The target was the AraC-type arabinose-binding/dimerisation domain-containing protein of a Gemmatimonadota bacterium: MPRYTYRRLSRLPLSEEGLRRYVELTMPDALPGVSVRHTVMRPGADIPVTTEDVGQLFLTVSGRGVMLLDGDRIEVSANEVVFVPARCPCGLQTLGGTDWVYLLVQSGE

The starting design was a 79-residue helical minibinder: SSLIEKLIKEAEEEMDRRLSQAYERYAKEYAEIEEEEEEGGSEEEVEEKITEALLSLAANAVIAFLSFLKARKALKALA

Predicted starting complex, target first:
């Protein structure tokens, strides 16, 4: 059975891209080719619409966000999950005055 | 083709059920951590437990997601 690797978020290497900040979560060895990021989108964060060659799973943990998906506008909040297929145009905006926090799962396959 | 589409939708629904269960477990763990913090738990211990809960949510989500992607790929190969 695969086992988790436990880490405190505050002790993981922080990556910053303007108002979007994230840490990589360690995945069990049984899940190669998968990345998981704990992402904080600060108020005012706005990621332009782009495409990725892999599927993406956005799991909102807290706060509110807007996802611009293939011309549609979807608002998300805690406990909402959005699957974005490979090559689906996707833009991200923080909604409101609090951080939008989500887990992003991507598969390299 | 309409049968394959139905089976893909059923696989997606199963992924949704597993994700809902993962969120329910996370919500329960988080509530327990908040109760412990109110009872005087240390900030360091609280952060450790929150991190563990987030990692558990992530792992469960990855398993559900990968299972769905594998099922969808296999079903599309039959179309």
């Amino acid at each position: 059975m695969p086992r988790y690797t436990y880490r405190r978020l505050s002790r993981l290497p922080l990556s910053e891209e303007g108002l979007r900040r994230y840490v990589e979560l360690t995945m069990p060895d049984a899940l190669p080719g998968v990345s998981v990021r704990h992402t904080v989108m600060r108020p005012g964060a706005d990621i332009p619409v782009t495409t990725e060659d892999v599927g993406q799973l956005f799991l909102t943990v807290s706060g509110r966000g807007v996802m611009l998906l293939d011309g549609d506008r979807i608002e998300v909040s805690a406990n909402e999950v959005v699957f974005v297929p490979a090559r689906c145009p996707c833009g991200l905006q923080t909604l409101g005055g609090t951080d939008w926090v989500y887990l992003l799962v991507q598969s390299g396959e | 083709s309409s049968l394959i589409e139905k089976l893909i939708k059923e696989a997606e629904e199963e992924m949704d059920r597993r994700l809902s269960q993962a969120y329910e477990r996370y919500a329960k763990e988080y509530a327990e951590i908040e109760e412990e913090e109110e009872e005087g738990g240390s900030e360091e211990e609280v952060e450790e437990k929150i991190t563990e809960a987030l990692l558990s949510l992530a792992a469960n989500a990855v398993i559900a997601f990968l299972s769905f992607l594998k099922a969808r790929k296999a079903l599309k190969a039959l179309a």

The site lay mainly on the target's strands and adjoining loops, a mix of hydrophobic, polar and charged residues. The starting design had no reliable pose on it. All structures and outcomes here were computed, and none was measured.

## Candidate 1: F65L

F65L replaced an aromatic ring on binder helix 2 whose partners were unknown. In our computational screen, it was predicted to weaken binding. The pose stayed uncertain, so no contact explained the loss.

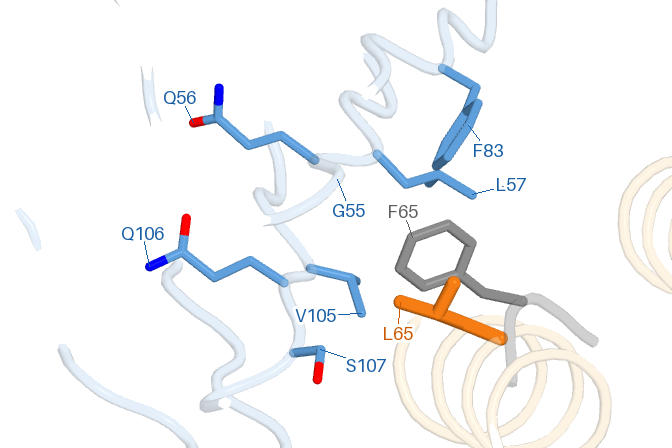
F65L, with the old side chain gray, the new one orange, and target residues including Q56, L57 and F83 blue. Here and below, any dashes link polar atoms that lie close in one sampled model; some don't hold up in repeat predictions, and the text doesn't count them.

## Candidate 2: L57V

L57V shortened another helix 2 residue with no assignable contacts. The models suggested that this binder might well bind less avidly. No dependable pose emerged, though valine's shorter reach and lower helix propensity could have contributed.

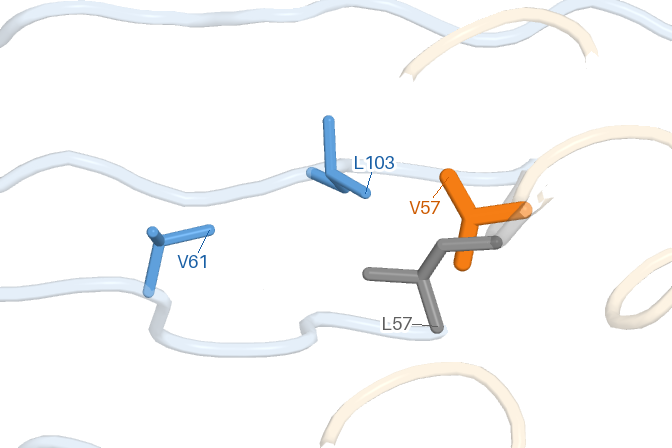
L57V with target V61 and L103.

## Candidate 3: F65V

F65V put a small, branched side chain in place of the same unplaced ring. This variant's interface was predicted to bind worse. Its pose was unresolved too, but both losses at this position hinted that size or aromaticity mattered.

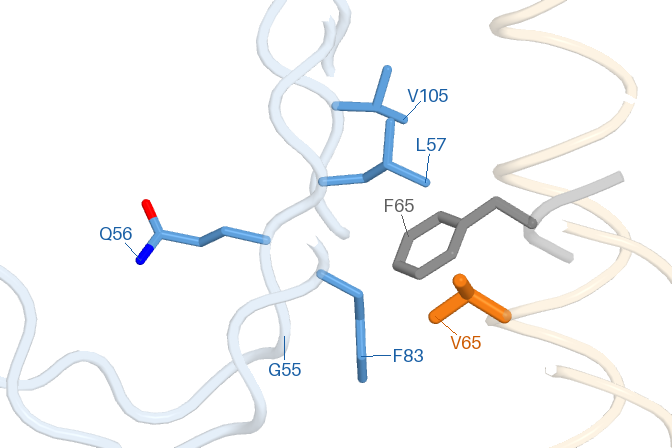
F65V with target G55, Q56, L57, F83 and V105.

## Candidate 4: E44R+A58N

E44R+A58N reversed a charge and added an amide on helix 2, where neither original residue had known partners. The binder ranked below the running best in predicted binding. Docking remained uncertain, and the two effects could not be separated.

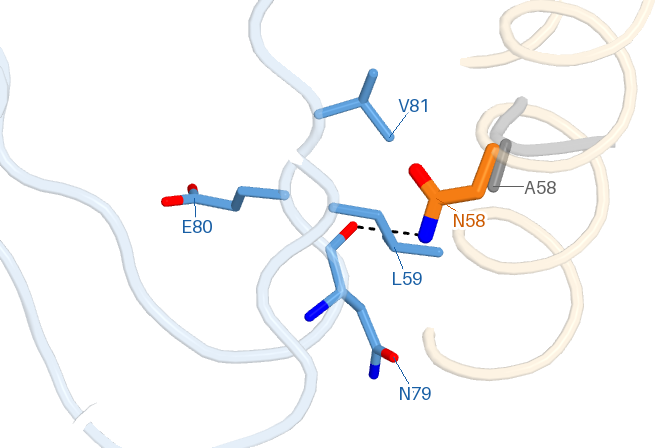
A58N with target L59, N79 and V81, the old binder laid onto the new pose.

## Candidate 5: A61S

A61S added a hydroxyl to a helix 2 alanine with no established contacts. Its computed effect on binding, judged against the running best, was a reduction. No trustworthy structure showed why.

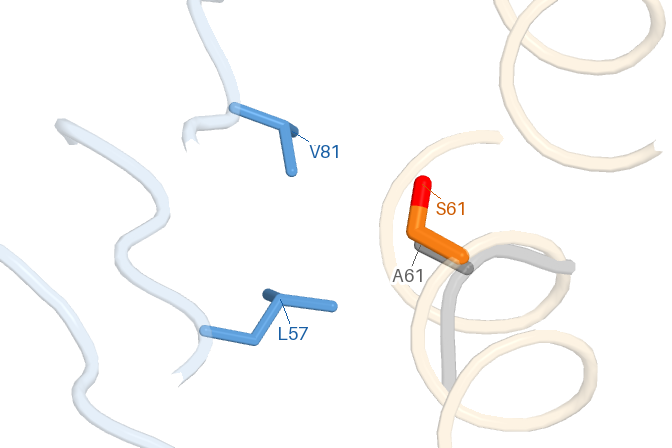
A61S with target L57 and V81, the old binder laid onto the new pose.

## Candidate 6: L57M

L57M exchanged the binder's still unplaced leucine for a longer, more flexible side chain. In a word, the prediction was worse. The pose remained unclear, but like valine, methionine suggested that being hydrophobic was not enough here.

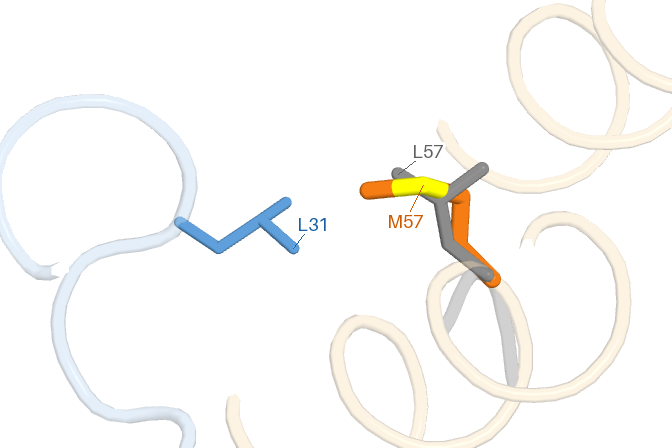
L57M with target L31, the old binder laid onto the new pose.

## Candidate 7: L55F+A59Q

L55F+A59Q enlarged two residues a turn apart on helix 2, neither with defined contacts. In our screen, the pair was predicted to strengthen binding, and it became the running best.

A credible pose appeared, with binder F55 against target L25 and binder Q59 against target M27. The larger side chains plausibly reached this hydrophobic patch more fully, though neither could be credited alone.

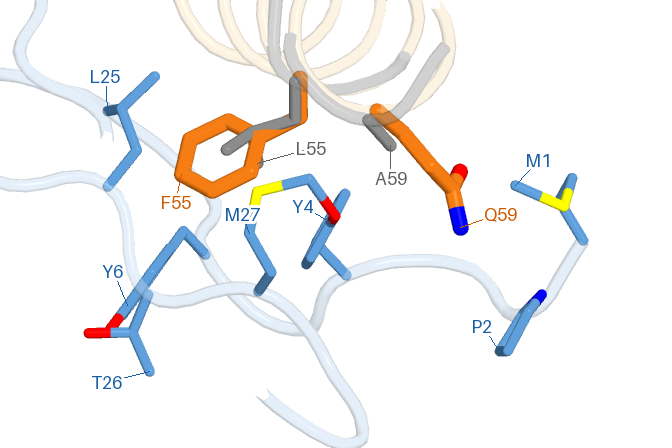
L55F+A59Q with target residues including Y4, L25 and M27.

## Candidate 8: E44K

E44K reversed the charge of a binder glutamate that formed a salt bridge with target R8. The models suggested less avid binding, and the pose became uncertain again. Lysine probably repelled the arginine, which would also fit the earlier loss with E44R+A58N.

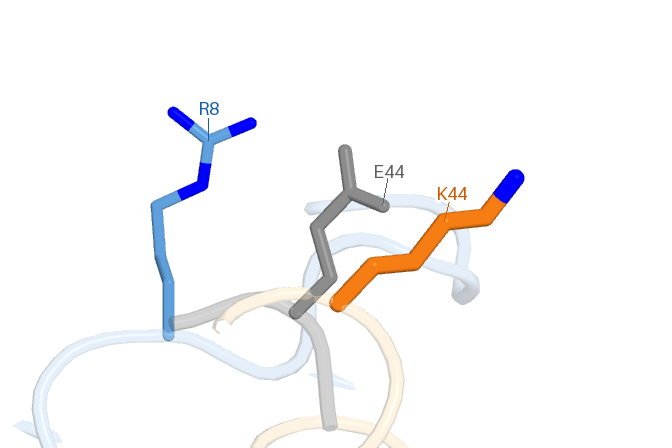
E44K with target R8.

## Candidate 9: E48D+L54I+L57F

E48D+L54I+L57F changed three helix 2 residues. Binder E48 had touched target R7 and R8, binder L54 had touched target H38 and V61, and binder L57 had rested on target L103. This interface was predicted to bind far worse. No reliable pose survived. A shorter acid and two reshaped hydrophobes may have spoiled the fit together.

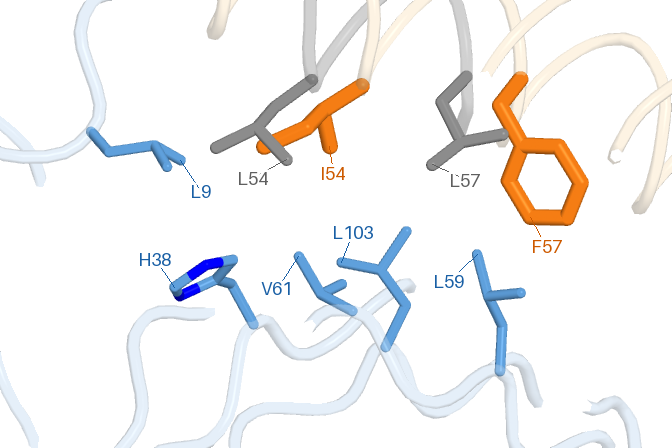
L54I and L57F with target H38, L59, V61 and L103.

## Candidate 10: E47K+F55N+A58R

E47K+F55N+A58R also altered helix 2. Binder E47 had touched target R8 and hydrogen-bonded to target S10, while binder F55 and A58 had met target L25 and M27, respectively. In predicted binding, the candidate ranked far below the running best. Its pose was unresolved. Positive charge near an arginine and polar groups on a hydrophobic patch were both plausible causes.

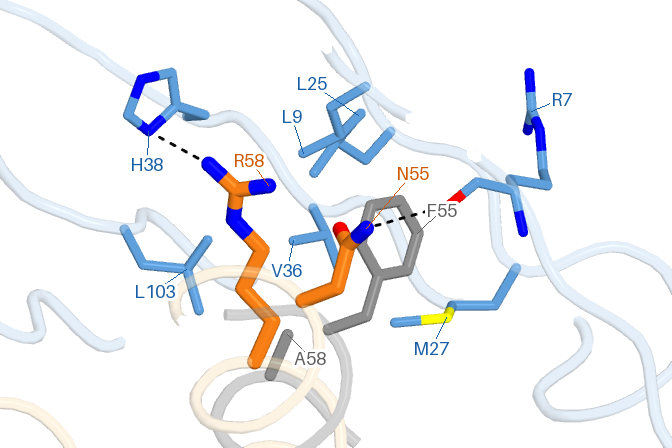
A58R and F55N with target residues including L25 and M27.

## Candidate 11: E44D

E44D shortened the binder acid that paired with target R8. Its computed effect on binding was an improvement, and it was carried forward.

The salt bridge persisted. Elsewhere, binder Y23 moved its hydrogen bond from the backbone of target T60 to that of V61, and binder L54 and L57 gained contacts with target L103 and L59, respectively. The shorter acid may have seated the helices better while keeping the charge that lysine and arginine had reversed.

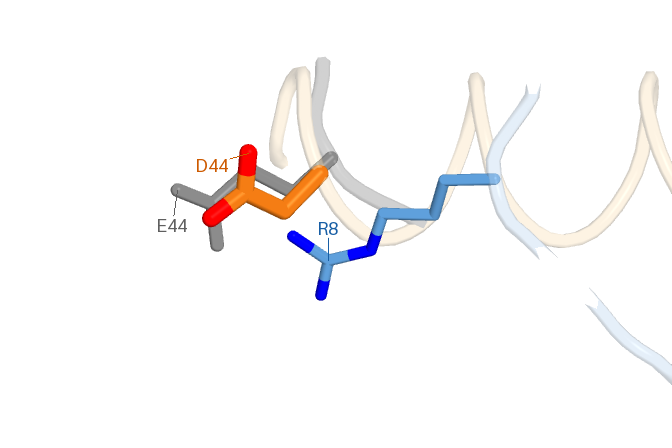
E44D with target R8.

## Candidate 12: L66K

L66K put a charge on helix 2 where leucine had touched target V34. The predicted verdict was much better, making this the running best.

Binder K66 kept the V34 contact, reached target L31 and formed a salt bridge with target E109. Binder S20 also gained a hydrogen bond to target N79. Lysine probably suited this spot because its hydrocarbon stem could pack while its tip met an acid.

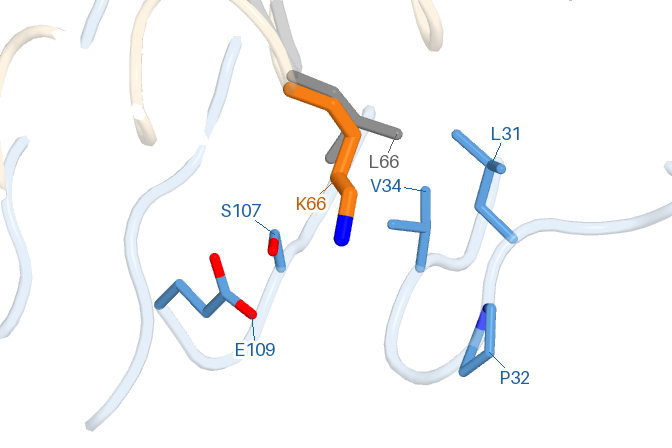
L66K with target L31, V34 and E109.

## Candidate 13: Y23F

Y23F removed the hydroxyl from a helix 1 tyrosine that touched target V61 and N79 and hydrogen-bonded to the V61 backbone. Our screen predicted that it would greatly weaken binding.

The ring still packed on target L59, T60, N79 and V81, but its hydrogen bond was gone, as was the one from binder S20. The hydroxyl had probably anchored helix 1 in a way packing could not replace.

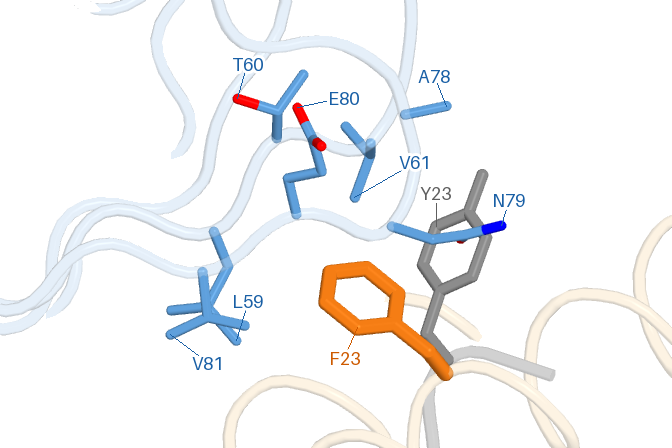
Y23F with target L59, T60, V61, N79 and V81.

## Candidate 14: S20L+E48Q

S20L+E48Q replaced binder S20, hydrogen-bonded to target N79, and binder E48, salt-bridged to target R7 and R8. The models suggested far less avid binding.

Binder L20 found no lasting partner, binder Q48 touched only target Y6, and the binder Y23 hydrogen bond returned to target T60. Losing either polar link could have been costly.

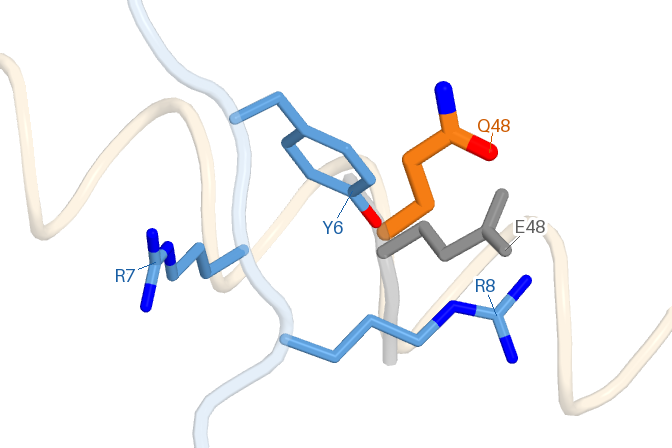
E48Q with target Y6, R7 and R8.

## Candidate 15: L54I

L54I, this time alone, reshaped a binder leucine lying against target L9, H38 and L103. The interface was predicted to bind far worse.

Isoleucine kept target H38 and met V61, but left L9 and L103. Binder S20 lost its hydrogen bond, and that of binder Y23 shifted to target T60. In this setting, branching nearer the backbone apparently disturbed the seating of both helices.

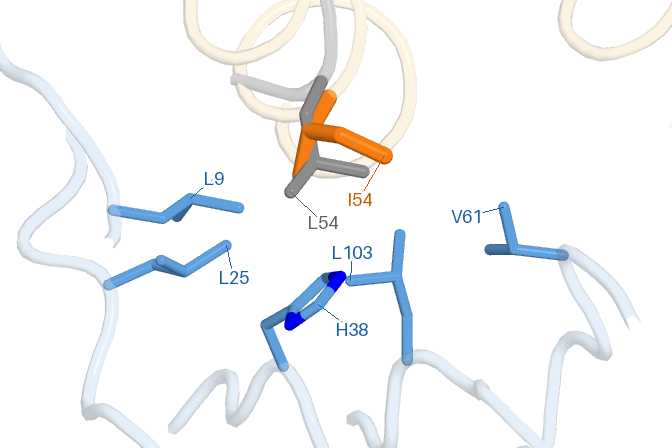
L54I with target L9, H38, V61 and L103.

## Candidate 16: E24N+E47W

E24N+E47W removed two binder acids: E24 had hydrogen-bonded to target N79, and E47 to the side chain and backbone of target S10. The candidate ranked far below the running best in predicted binding.

Binder N24 only grazed target N79, and binder W47 lay on target L9. Binder D44 and T51 also lost packing against target R8. Added bulk evidently did not repay the lost hydrogen bonds, though each substitution's share was unknown.

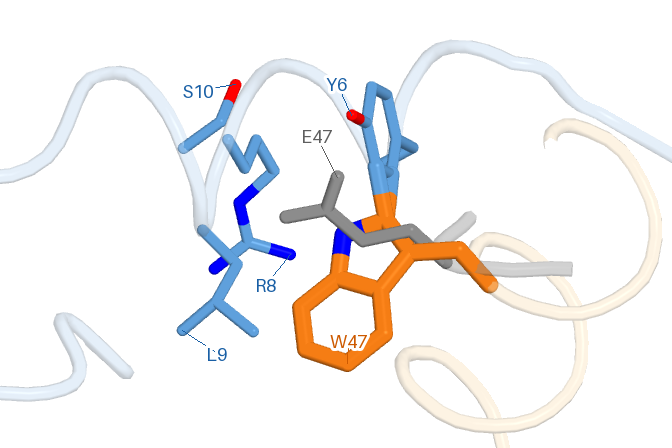
E47W with target R8, L9 and S10.

## Candidate 17: L19V+L54I+Q59F

L19V+L54I+Q59F spanned both helices. Binder L19 had touched target L57 and V81, binder L54 had touched target L9, H38 and L103, and binder Q59 had touched target M27. The computed effect on binding was an improvement, and all three were kept.

Binder V19 met target L59 and V81, binder I54 retained target L9 and H38, and binder F59 reached target M1 and P2. Binder E12 and D16 gained contacts with target F83 and V81, respectively. A smaller residue at 19 may have let helix 1 settle closer. Since L54I alone had been unfavorable, its companions presumably accommodated or outweighed it.

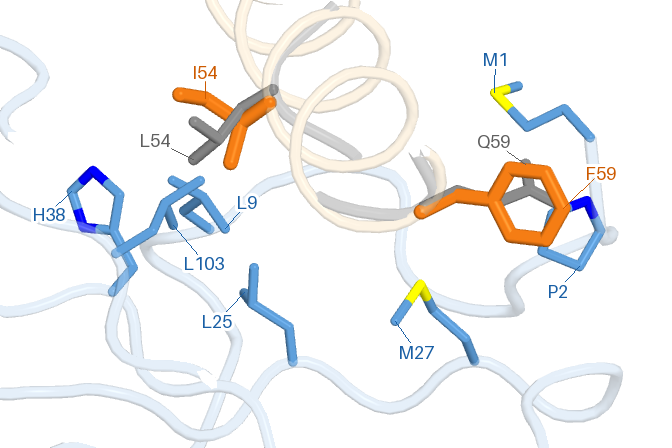
L54I and Q59F with target M1, P2, L9 and H38.

## What the predictions favored

Candidate 17 was the overall best, with a confidently modelled interface and far better predicted binding than the start. It carried L19V+E44D+L54I+L55F+A59F+L66K: SSLIEKLIKEAEEEMDRRVSQAYERYAKEYAEIEEEEEEGGSEDEVEEKITEAIFSLAFNAVIAFKSFLKARKALKALA

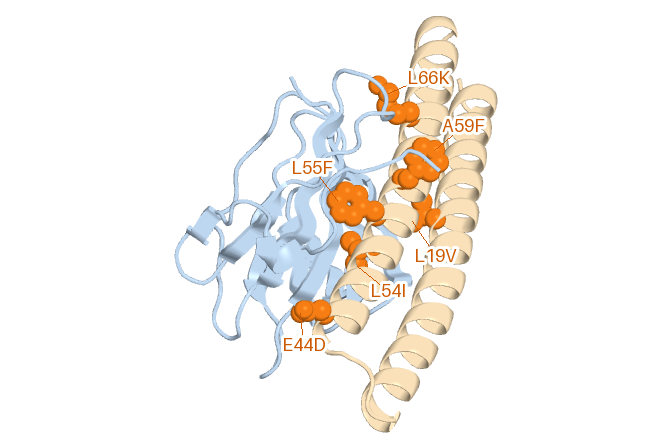
The final complex, with the target pale blue, the binder pale orange, and side chains differing from the start as orange spheres.

The predictions favored acids at binder positions 44, 47 and 48, facing target R7, R8 and S10, with binder T51 hydrogen-bonding to the nearby backbone. On helix 1, they favored tyrosine at 23 for the target V61 backbone and, less certainly, serine at 20 for target N79.

Hydrophobic packing carried much of the rest: binder F55 on target Y4, L25 and M27, binder F59 on target M1 and P2, binder L57 on target L59 and L103, and binder F65 against target L57, F83 and V105. Lysine was preferred to leucine at binder position 66, although its salt bridge was absent from the final model.

The predictions argued against positive charge near the target's arginines, removing the binder Y23 hydroxyl, shrinking binder F65 or replacing binder L57. Isoleucine at binder position 54 was tolerated only alongside L19V+Q59F.